Engineer: One arginine on a target helix is surrounded by residues from both antibody chains. What are we looking at?

Analyst: A response regulator transcription factor from Bacteroidota, possibly just one domain, with an antibody Fv. All structures and effects come from comparing computed models, not from measurement.

Engineer: The target sequence is: MKELYDGGSPMSANIARKLVNLVRDTGKETAFMDVLSNREKEILQLLAKGLLYKEIANQLQITTGTVRVHIHKIYEKLHVQNRTEAINKAFGK

The starting Fv, numbered sequentially along each chain, is: VH: QVQLVQSGSELKKPGASVRISCKASGYTFTDHIINWVRQAPGQGLEWMGWIYPGNGETTYAQAFTGRFVFSLDTSVNTAYLQINSLEAGDTAVYYCARFDDDIEEAFAYWGQGTLVTVSS VL: QSALTQPPSASGSPGQSVTISCTGTSSDVLRNDYVSWYQQHPGSAPKLIIYEDSKRPSGVPDRFSGSKSGNTASLTVSGLQAEDEADYYCSSDVGGQKYVFGGGTKLTVL

Backbone model:
């Protein structure tokens, strides 16, 4: 029996979990995306793909602080309280 | 290496104002949000909100949308919490706290706390 | 009242295990967000001990473990030691970089 508990676990375990969520949650973009700025759309699309905040920051050449501020604004504009709601609202059917 | 060093304790009267500082070192100050957390004597932790040094944007928890003001001096890598029109109920320890780049939803770094006592 | 509920106290003898719960007051709070746990000794700042439900920062002993099932998170402290006597808080994001703490649990080592 293999124990999966792993404090300070390698990034690969986090990536695998986020990839499962990405596959489950990514659908066609909804009209709710229209209330977001271009940068906010980019960040939400990368969140839906399961990227970590630092990976988003690196890909967009911004800071993790800026990523967090955009996530705050995305949730306000979409009237959602968590990542699951945001992804479902932006990419649901 | 990341450090958040706060100003010393304050003793104030009701109606006065106080400004608490949180000086950051060991990282690029403008890259990371600074959170503020209150703890009244014998009570639990209460998130107050944050300020982002990269652009000055703020968010306050509902209970703190009045007399509490976050500000910055980026030339000295310092965040400030100002409390106006002090009341006895503002007696508390105030902490600044920061996220880590590799930890998405938790406060990895904390200042040592600043006790503010409001007494007649 | 906080959106996260903890028992006000817990206790155990040296070498035993203690589990502290953290439950969302709404059925969805912890179901949809990560929980983090903090240890605070008297006169000291809180210290992060568990993040993302069950991960430990570097330097936190593996006798601290976290888990979450549905809307309830648990912190287990095994092999209790005297220095584990402290206050413990859970926390979660409740609205896009907006946070809440549980009311805290005082752990006493008997």
């Amino acid at each position: 029996m293999k124990e999966l508990y792993d404090g300070g676990s390698p990034m690969s375990a986090n990536i695998a979990r986020k990839l499962v969520n990405l596959v489950r949650d990514t659908g066609k973009e909804t009209a709710f995306m229209d209330v977001l700025s271009n940068r906010e759309k980019e960040i939400l699309q990368l969140l839906a793909k399961g990227l970590l905040y630092k990976e988003i920051a690196n890909q967009l050449q911004i800071t993790t602080g800026t990523v967090r501020v955009h996530i705050h604004k995305i949730y306000e504009k979409l009237h959602v309280q968590n990542r699951t709601e945001a992804i479902n609202k932006a990419f649901g059917k | 290496q990341v450090q958040l060093v706060q100003s010393g304790s304050e003793l104030k009267k009701p109606g006065a104002s106080v400004r608490i500082s949180c000086k950051a070192s060991g990282y690029t100050f403008t890259d990371h949000i600074i959170n503020w957390v209150r703890q009244a004597p014998g009570q639990g932790l209460e998130w107050m909100g944050w300020i982002y040094p990269g652009n000055g944007e703020t968010t306050y928890a509902q209970a703190f949308t009045g007399r509490f003001v976050f500000s910055l001096d980026t030339s000295v890598n310092t965040a400030y919490l100002q409390i106006n029109s002090l009341e006895a109920g503002d007696t508390a320890v105030y902490y600044c706290a920061r996220f880590d780049d590799d930890i998405e939803e938790a406060f990895a770094y904390w200042g040592q706390g600043t006790l503010v006592t409001v007494s007649s | 009242q906080s959106a996260l509920t903890q028992p006000p106290s817990a206790s155990g003898s040296p070498g035993q295990s203690v589990t502290i719960s953290c439950t969302g007051t709404s059925s969805d709070v912890l179901r949809n967000d990560y929980v983090s746990w903090y240890q605070q000794h008297p006169g000291s700042a809180p210290k992060l001990i568990i993040y993302e439900d069950s991960k430990r920062p570097s330097g936190v002993p593996d006798r601290f473990s976290g888990s979450k099932s549905g809307n309830t998170a648990s912190l287990t402290v095994s092999g209790l030691q005297a220095e584990d006597e402290a206050d413990y808080y859970c926390s979660s994001d409740v609205g896009g970089q907006k946070y809440v703490f549980g009311g805290g649990t005082k752990l006493t080592v008997l």

The first mutant has leucine in place of heavy Ile33, asparagine in place of light Ser54 and isoleucine in place of light Arg56. Which way does affinity move?

Analyst: Upward, in the prediction, so this becomes the parent. Leucine, like isoleucine, rests against that central arginine, target Arg68. Neither light position makes steady contact before or after. The contacts don't explain the gain, and no single mutation can take credit.

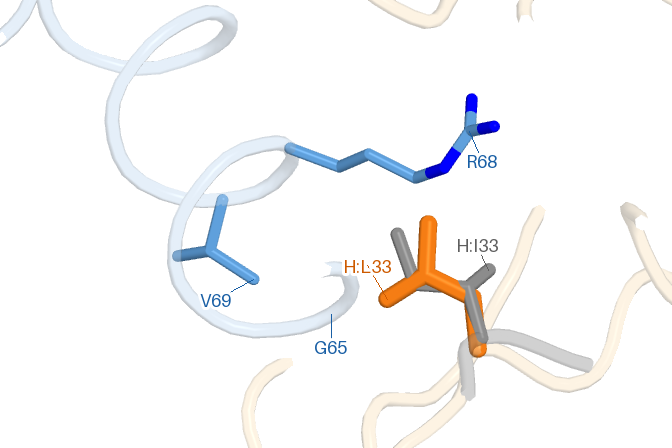
Leucine in place of heavy Ile33 near target Gly65, Arg68 and Val69, with the old side chain gray, the new orange and the target blue. Throughout, dashed lines are the polar contacts of just the one model drawn; the text follows the consensus of the predictions, so the two can differ.

Engineer: With glutamate in place of light Asp33, would it lose grip?

Analyst: No, its predicted grip tightens, and this is the new parent. In CDR-L1, aspartate only grazes target Gln81 and Asn82, whereas glutamate packs against Asn82. The extra methylene probably lets the same charge reach that target loop.

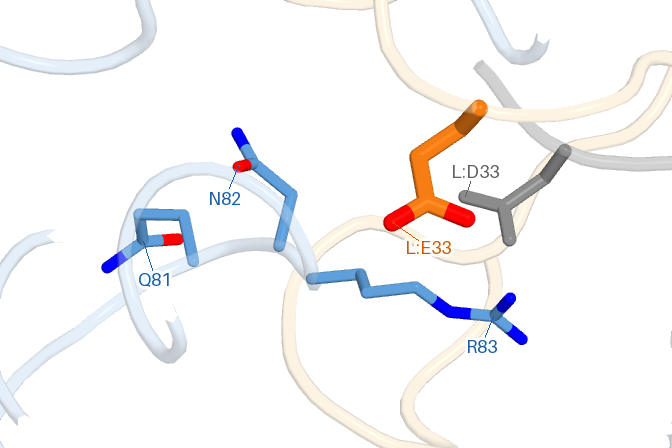
Glutamate in place of light Asp33, with target Gln81, Asn82 and Arg83.

Engineer: Classify the effect of leucine in place of heavy Glu57, valine in place of heavy Ile103 and proline in place of light Asn32.

Analyst: Predicted binding is greatly decreased. Position 57 trades a salt bridge with target Lys73 for packing on Val69. Valine still just brushes Arg68, proline still meets Asn82, and light Gly95 gains a backbone hydrogen bond with target Gln81. The lost charge pair is a plausible cause, though not isolated.

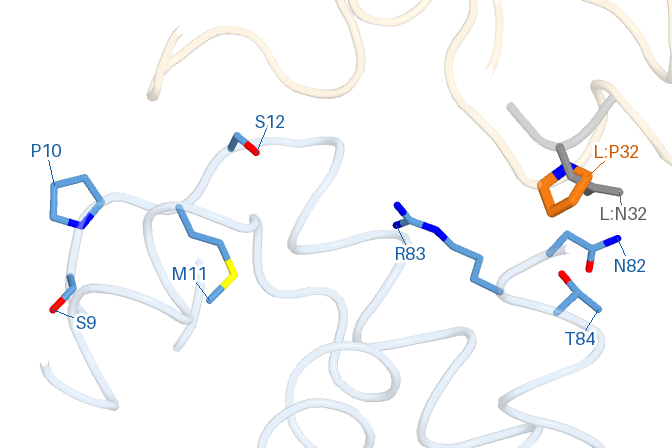
Proline in place of light Asn32, with target Ser9 to Ser12 and Asn82 to Thr84.

Engineer: Take glutamine in place of heavy Asp31, asparagine in place of heavy Tyr52 and aspartate in place of light Tyr34. Tighter or looser than the parent?

Analyst: Far looser, by prediction, with no reliable pose. In the parent, Tyr52 hydrogen-bonds to target Thr63 and Thr66 and lies against Gly65, Thr66 and Val69. Asp31 meets Thr63 and Gly65, while Tyr34 has no steady partner. Asparagine probably cannot replace the ring's reach and surface, but the blame may be shared.

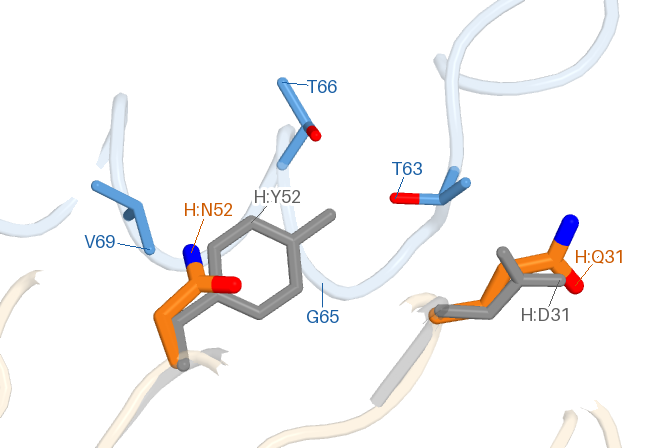
Asparagine in place of heavy Tyr52 and glutamine in place of heavy Asp31, overlaid on the parent's pose near target Thr63, Gly65, Thr66 and Val69.

Engineer: Where does affinity go with glycine in place of light Arg31?

Analyst: Downward, as modelled. Neither residue holds a steady target contact, and heavy Glu104 even gains a salt bridge with target Arg17. The contacts leave this unexplained, though glycine may make CDR-L1 too flexible.

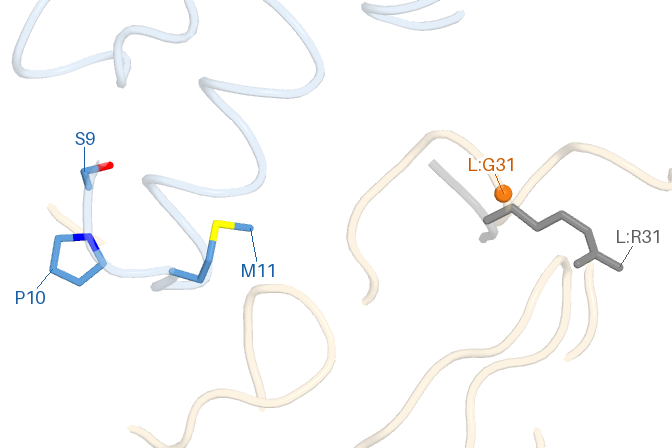
Glycine in place of light Arg31, with target Ser9, Pro10 and Met11.

Engineer: Would tyrosine in place of heavy Phe99, lysine in place of heavy Glu104 and glutamate in place of light Asp28 loosen its grip?

Analyst: Yes, the expected grip loosens sharply, and no dependable pose emerges. The parent's Phe99 leans on target Arg68. Glu104 packs against Leu52 and Tyr53, with hydrogen bonds to Tyr53 and Arg68. Asp28 makes no steady contact. Reversing a charge in such a basic area could explain it, but that change is not tested alone.

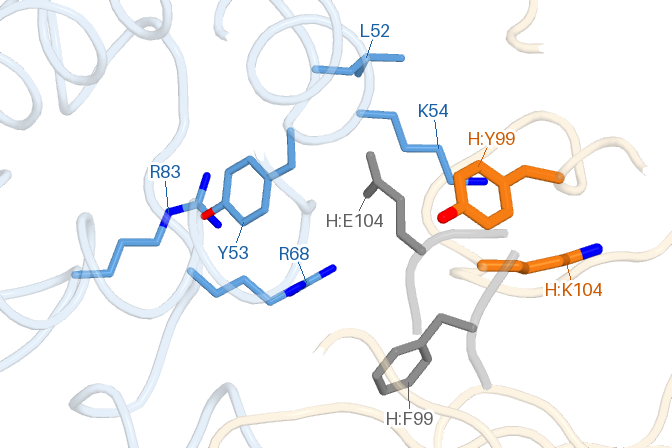
Lysine in place of heavy Glu104 and tyrosine in place of heavy Phe99, with target Leu52, Tyr53, Lys54, Arg68 and Arg83.

Engineer: How would you classify glutamine in place of light Arg31, phenylalanine in place of light Tyr34 and tyrosine in place of light Gly96?

Analyst: Computed binding is much decreased. Positions 31 and 34 remain without steady contacts. Tyr96 keeps glycine's backbone hydrogen bond to target His72 and adds packing on Tyr75, Glu76, His79 and Val80. However, light Gln97 loses its hydrogen bond to Arg68, heavy Glu105 its packing on Tyr53, and light Asn32 its packing on Asn82. The ring may gain surface at its neighbours' expense.

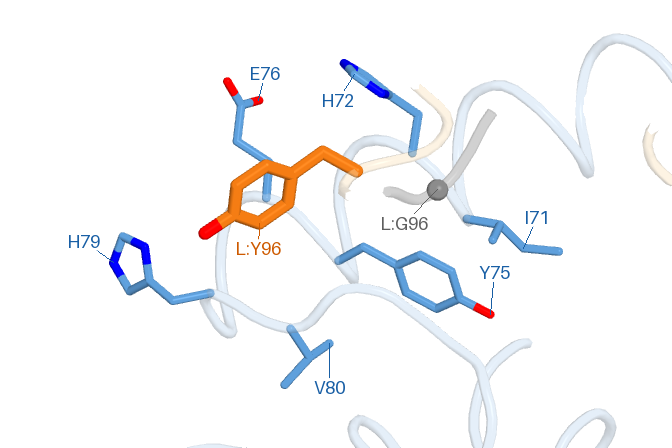
Tyrosine in place of light Gly96, with target Ile71, His72, Tyr75, Glu76, His79 and Val80.

Engineer: Does leucine in place of heavy Asp101 bind more tightly or more loosely?

Analyst: Much more loosely, the prediction says. This CDR-H3 aspartate hydrogen-bonds to target Thr64. Leucine has no polar side-chain atoms and only skims Thr64 and Lys54, so the spot appears to need a hydrogen-bond partner.

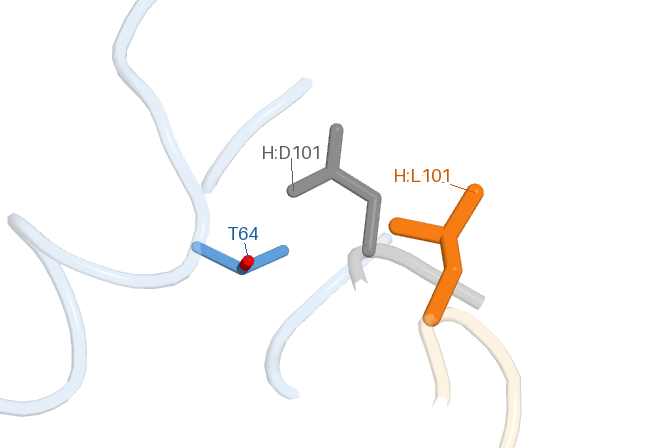
Leucine in place of heavy Asp101, with target Thr64.

Engineer: Which direction for arginine in place of heavy Glu57, tryptophan in place of heavy Asp102 and lysine in place of light Val94?

Analyst: Steeply downward in predicted affinity, with a different pose. The salt bridges from Glu57 to target Lys73 and from Asp102 to target Lys54 both go. Arginine instead finds target Gly50 and Glu55, while tryptophan lies against Tyr53, Arg68, Ile71, His72 and Tyr75. Position 94 loses its faint touch on Gln81. The new contacts apparently cannot replace the original arrangement.

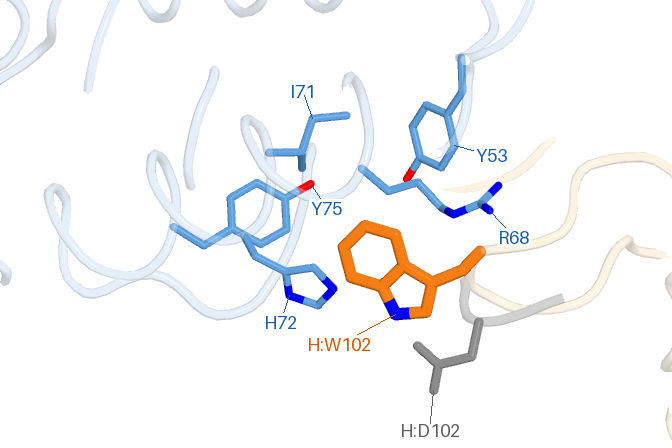
Tryptophan in place of heavy Asp102, with the parent overlaid on the new pose near target Tyr53, Arg68, Ile71, His72 and Tyr75.

Engineer: On the heavy chain, would aspartate in place of Leu33, glutamine in place of Phe99 and arginine in place of Asp102 cost grip?

Analyst: Yes, a great deal of predicted grip, and the model finds no convincing pose. Both hydrophobic residues against target Arg68 turn polar, and the partner of target Lys54 turns positive. Lost packing and charge repulsion could each contribute.

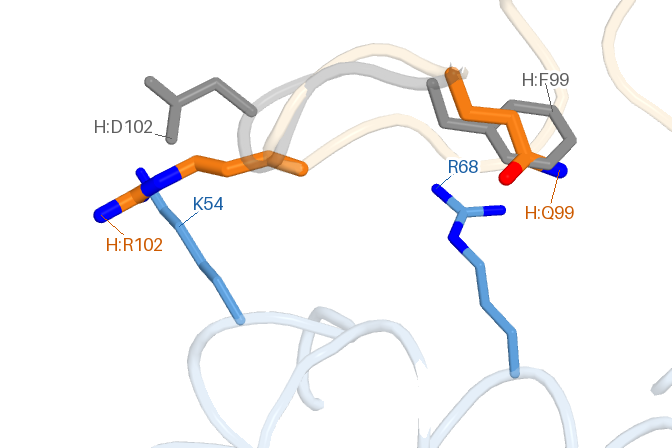
Arginine in place of heavy Asp102 and glutamine in place of heavy Phe99, overlaid on the parent's pose near target Lys54 and Arg68.

Engineer: Is binding increased, decreased or unchanged with tyrosine in place of heavy Leu33?

Analyst: Strongly decreased in the model, with no trustworthy pose. Isoleucine and leucine both fit against target Arg68, so I infer that this CDR-H1 position suits a medium aliphatic side chain and lacks room for the ring.

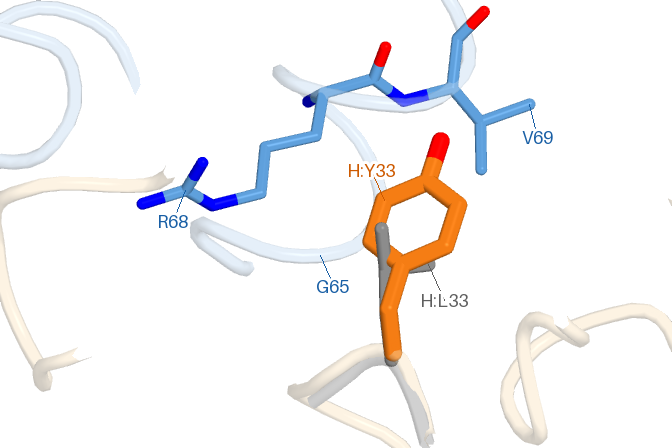
Tyrosine in place of heavy Leu33, overlaid on the parent's pose near target Gly65, Arg68 and Val69.

Engineer: Is arginine in place of light Asn32 tighter or looser than the parent?

Analyst: Neither; it is predicted to bind about as well, and the parent stays. Arginine keeps the packing on target Asn82 and extends to Thr84, without evident benefit.

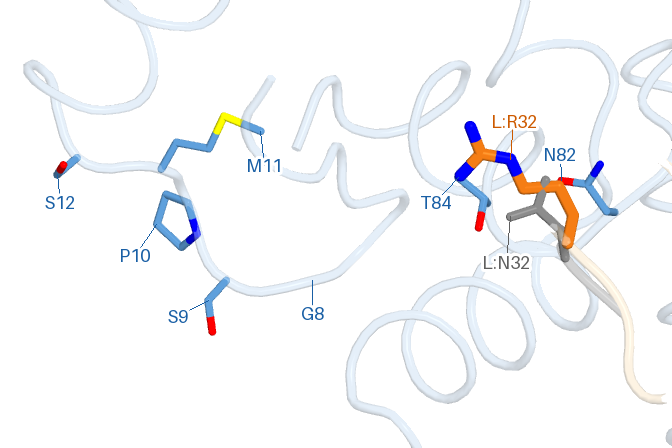
Arginine in place of light Asn32, with target Gly8 to Ser12, Asn82 and Thr84.

Engineer: How does affinity move with threonine in place of heavy Asp31?

Analyst: Far downward, as computed. Threonine preserves the packing on target Thr63 and the backbone hydrogen bond with Gly65, yet the pose shifts and heavy Asp101 loses its bond to Thr64. Aspartate may help position the neighbouring loop.

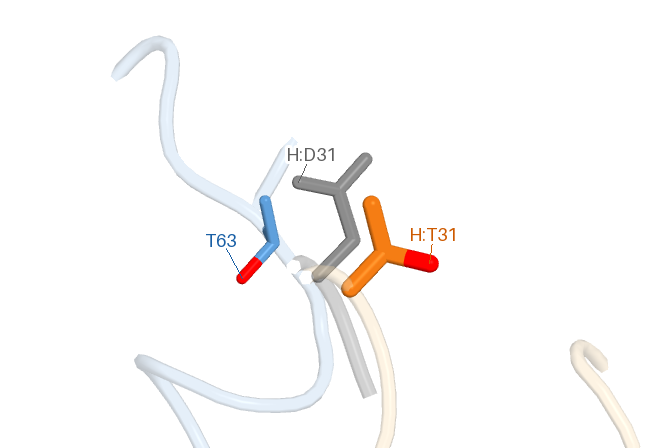
Threonine in place of heavy Asp31, with target Thr63.

Engineer: Would valine in place of light Gly96 weaken the grip?

Analyst: Yes, severely, in the prediction. Valine retains the backbone bond to target His72 and adds packing on Lys18, Ile71 and Tyr75, while light Asn32 gains a bond to target Asn14. But the pose shifts, costing heavy Thr59 its packing on His72, heavy Asp101 its bond to Thr64, and heavy Glu105 its packing on Tyr53. As with tyrosine, added bulk here seems to disturb contacts elsewhere.

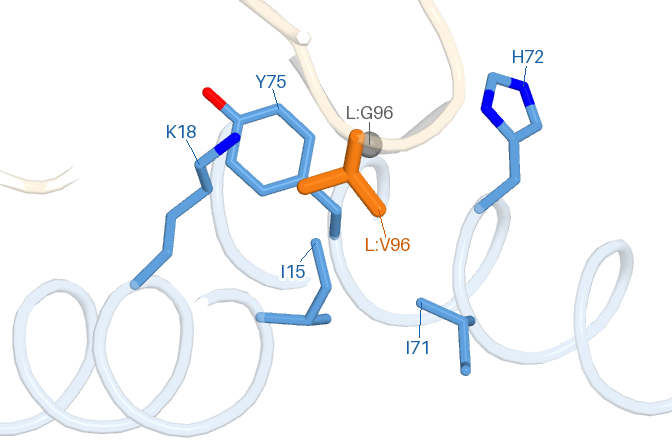
Valine in place of light Gly96, with the parent overlaid on the new pose near target Ile15, Lys18, Ile71, His72 and Tyr75.

Engineer: Classify leucine in place of light Tyr99.

Analyst: Expected binding is greatly decreased. Tyrosine only grazes target Arg68, leucine has no steady contact, and light Asn32 comes off Asn82. So little direct contact hardly explains the loss; the ring may support the surrounding loops.

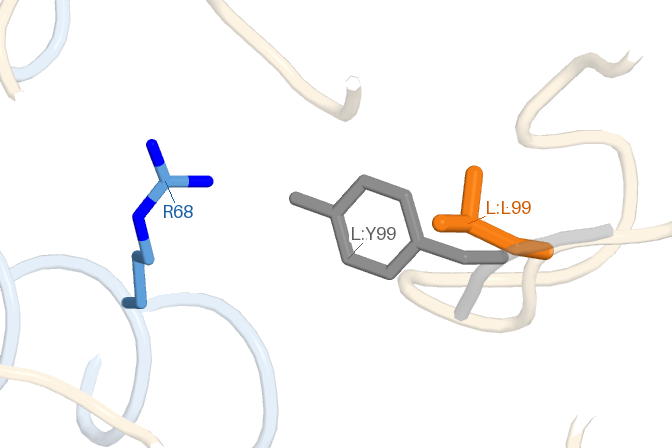
Leucine in place of light Tyr99, with target Arg68.

Engineer: Which design is best overall?

Analyst: The second mutant, carrying heavy Leu33 and light Glu33, Asn54 and Ile56. It is predicted to bind better than the start, with a confidently modelled interface.

Its sequence is: VH: QVQLVQSGSELKKPGASVRISCKASGYTFTDHLINWVRQAPGQGLEWMGWIYPGNGETTYAQAFTGRFVFSLDTSVNTAYLQINSLEAGDTAVYYCARFDDDIEEAFAYWGQGTLVTVSS VL: QSALTQPPSASGSPGQSVTISCTGTSSDVLRNEYVSWYQQHPGSAPKLIIYEDNKIPSGVPDRFSGSKSGNTASLTVSGLQAEDEADYYCSSDVGGQKYVFGGGTKLTVL

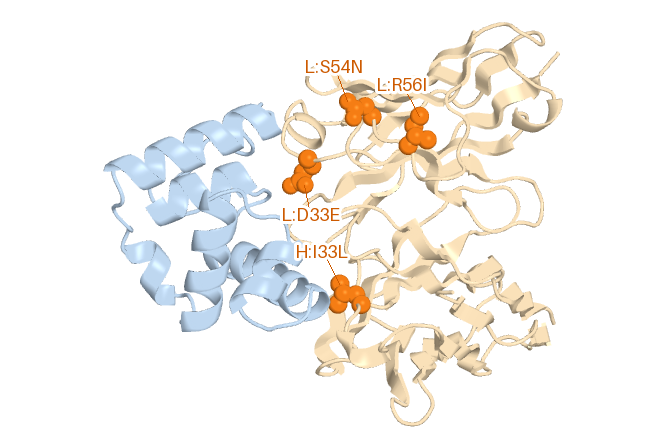
The final complex, with the target pale blue, the binder pale orange and the side chains changed from the start as orange spheres.

Engineer: What does this target want from a binder?

Analyst: The predictions favor surrounding target Arg68 with a medium aliphatic residue at heavy 33, heavy Phe99 and hydrogen-bonding light Gln97. Heavy Trp50 and Tyr52 supply aromatic surface along the same helix. Single mutations support aspartate at heavy 31 and 101, glutamate at light 33, arginine at light 31, glycine at light 96 and tyrosine at light 99. Combined mutations suggest, less firmly, keeping acids at heavy 57 and 102 opposite target Lys73 and Lys54, and at heavy 104 beside Tyr53 and Arg68. Avoid making those positions positive, enlarging heavy 33 or light 96, or adding contacts that displace the existing polar network.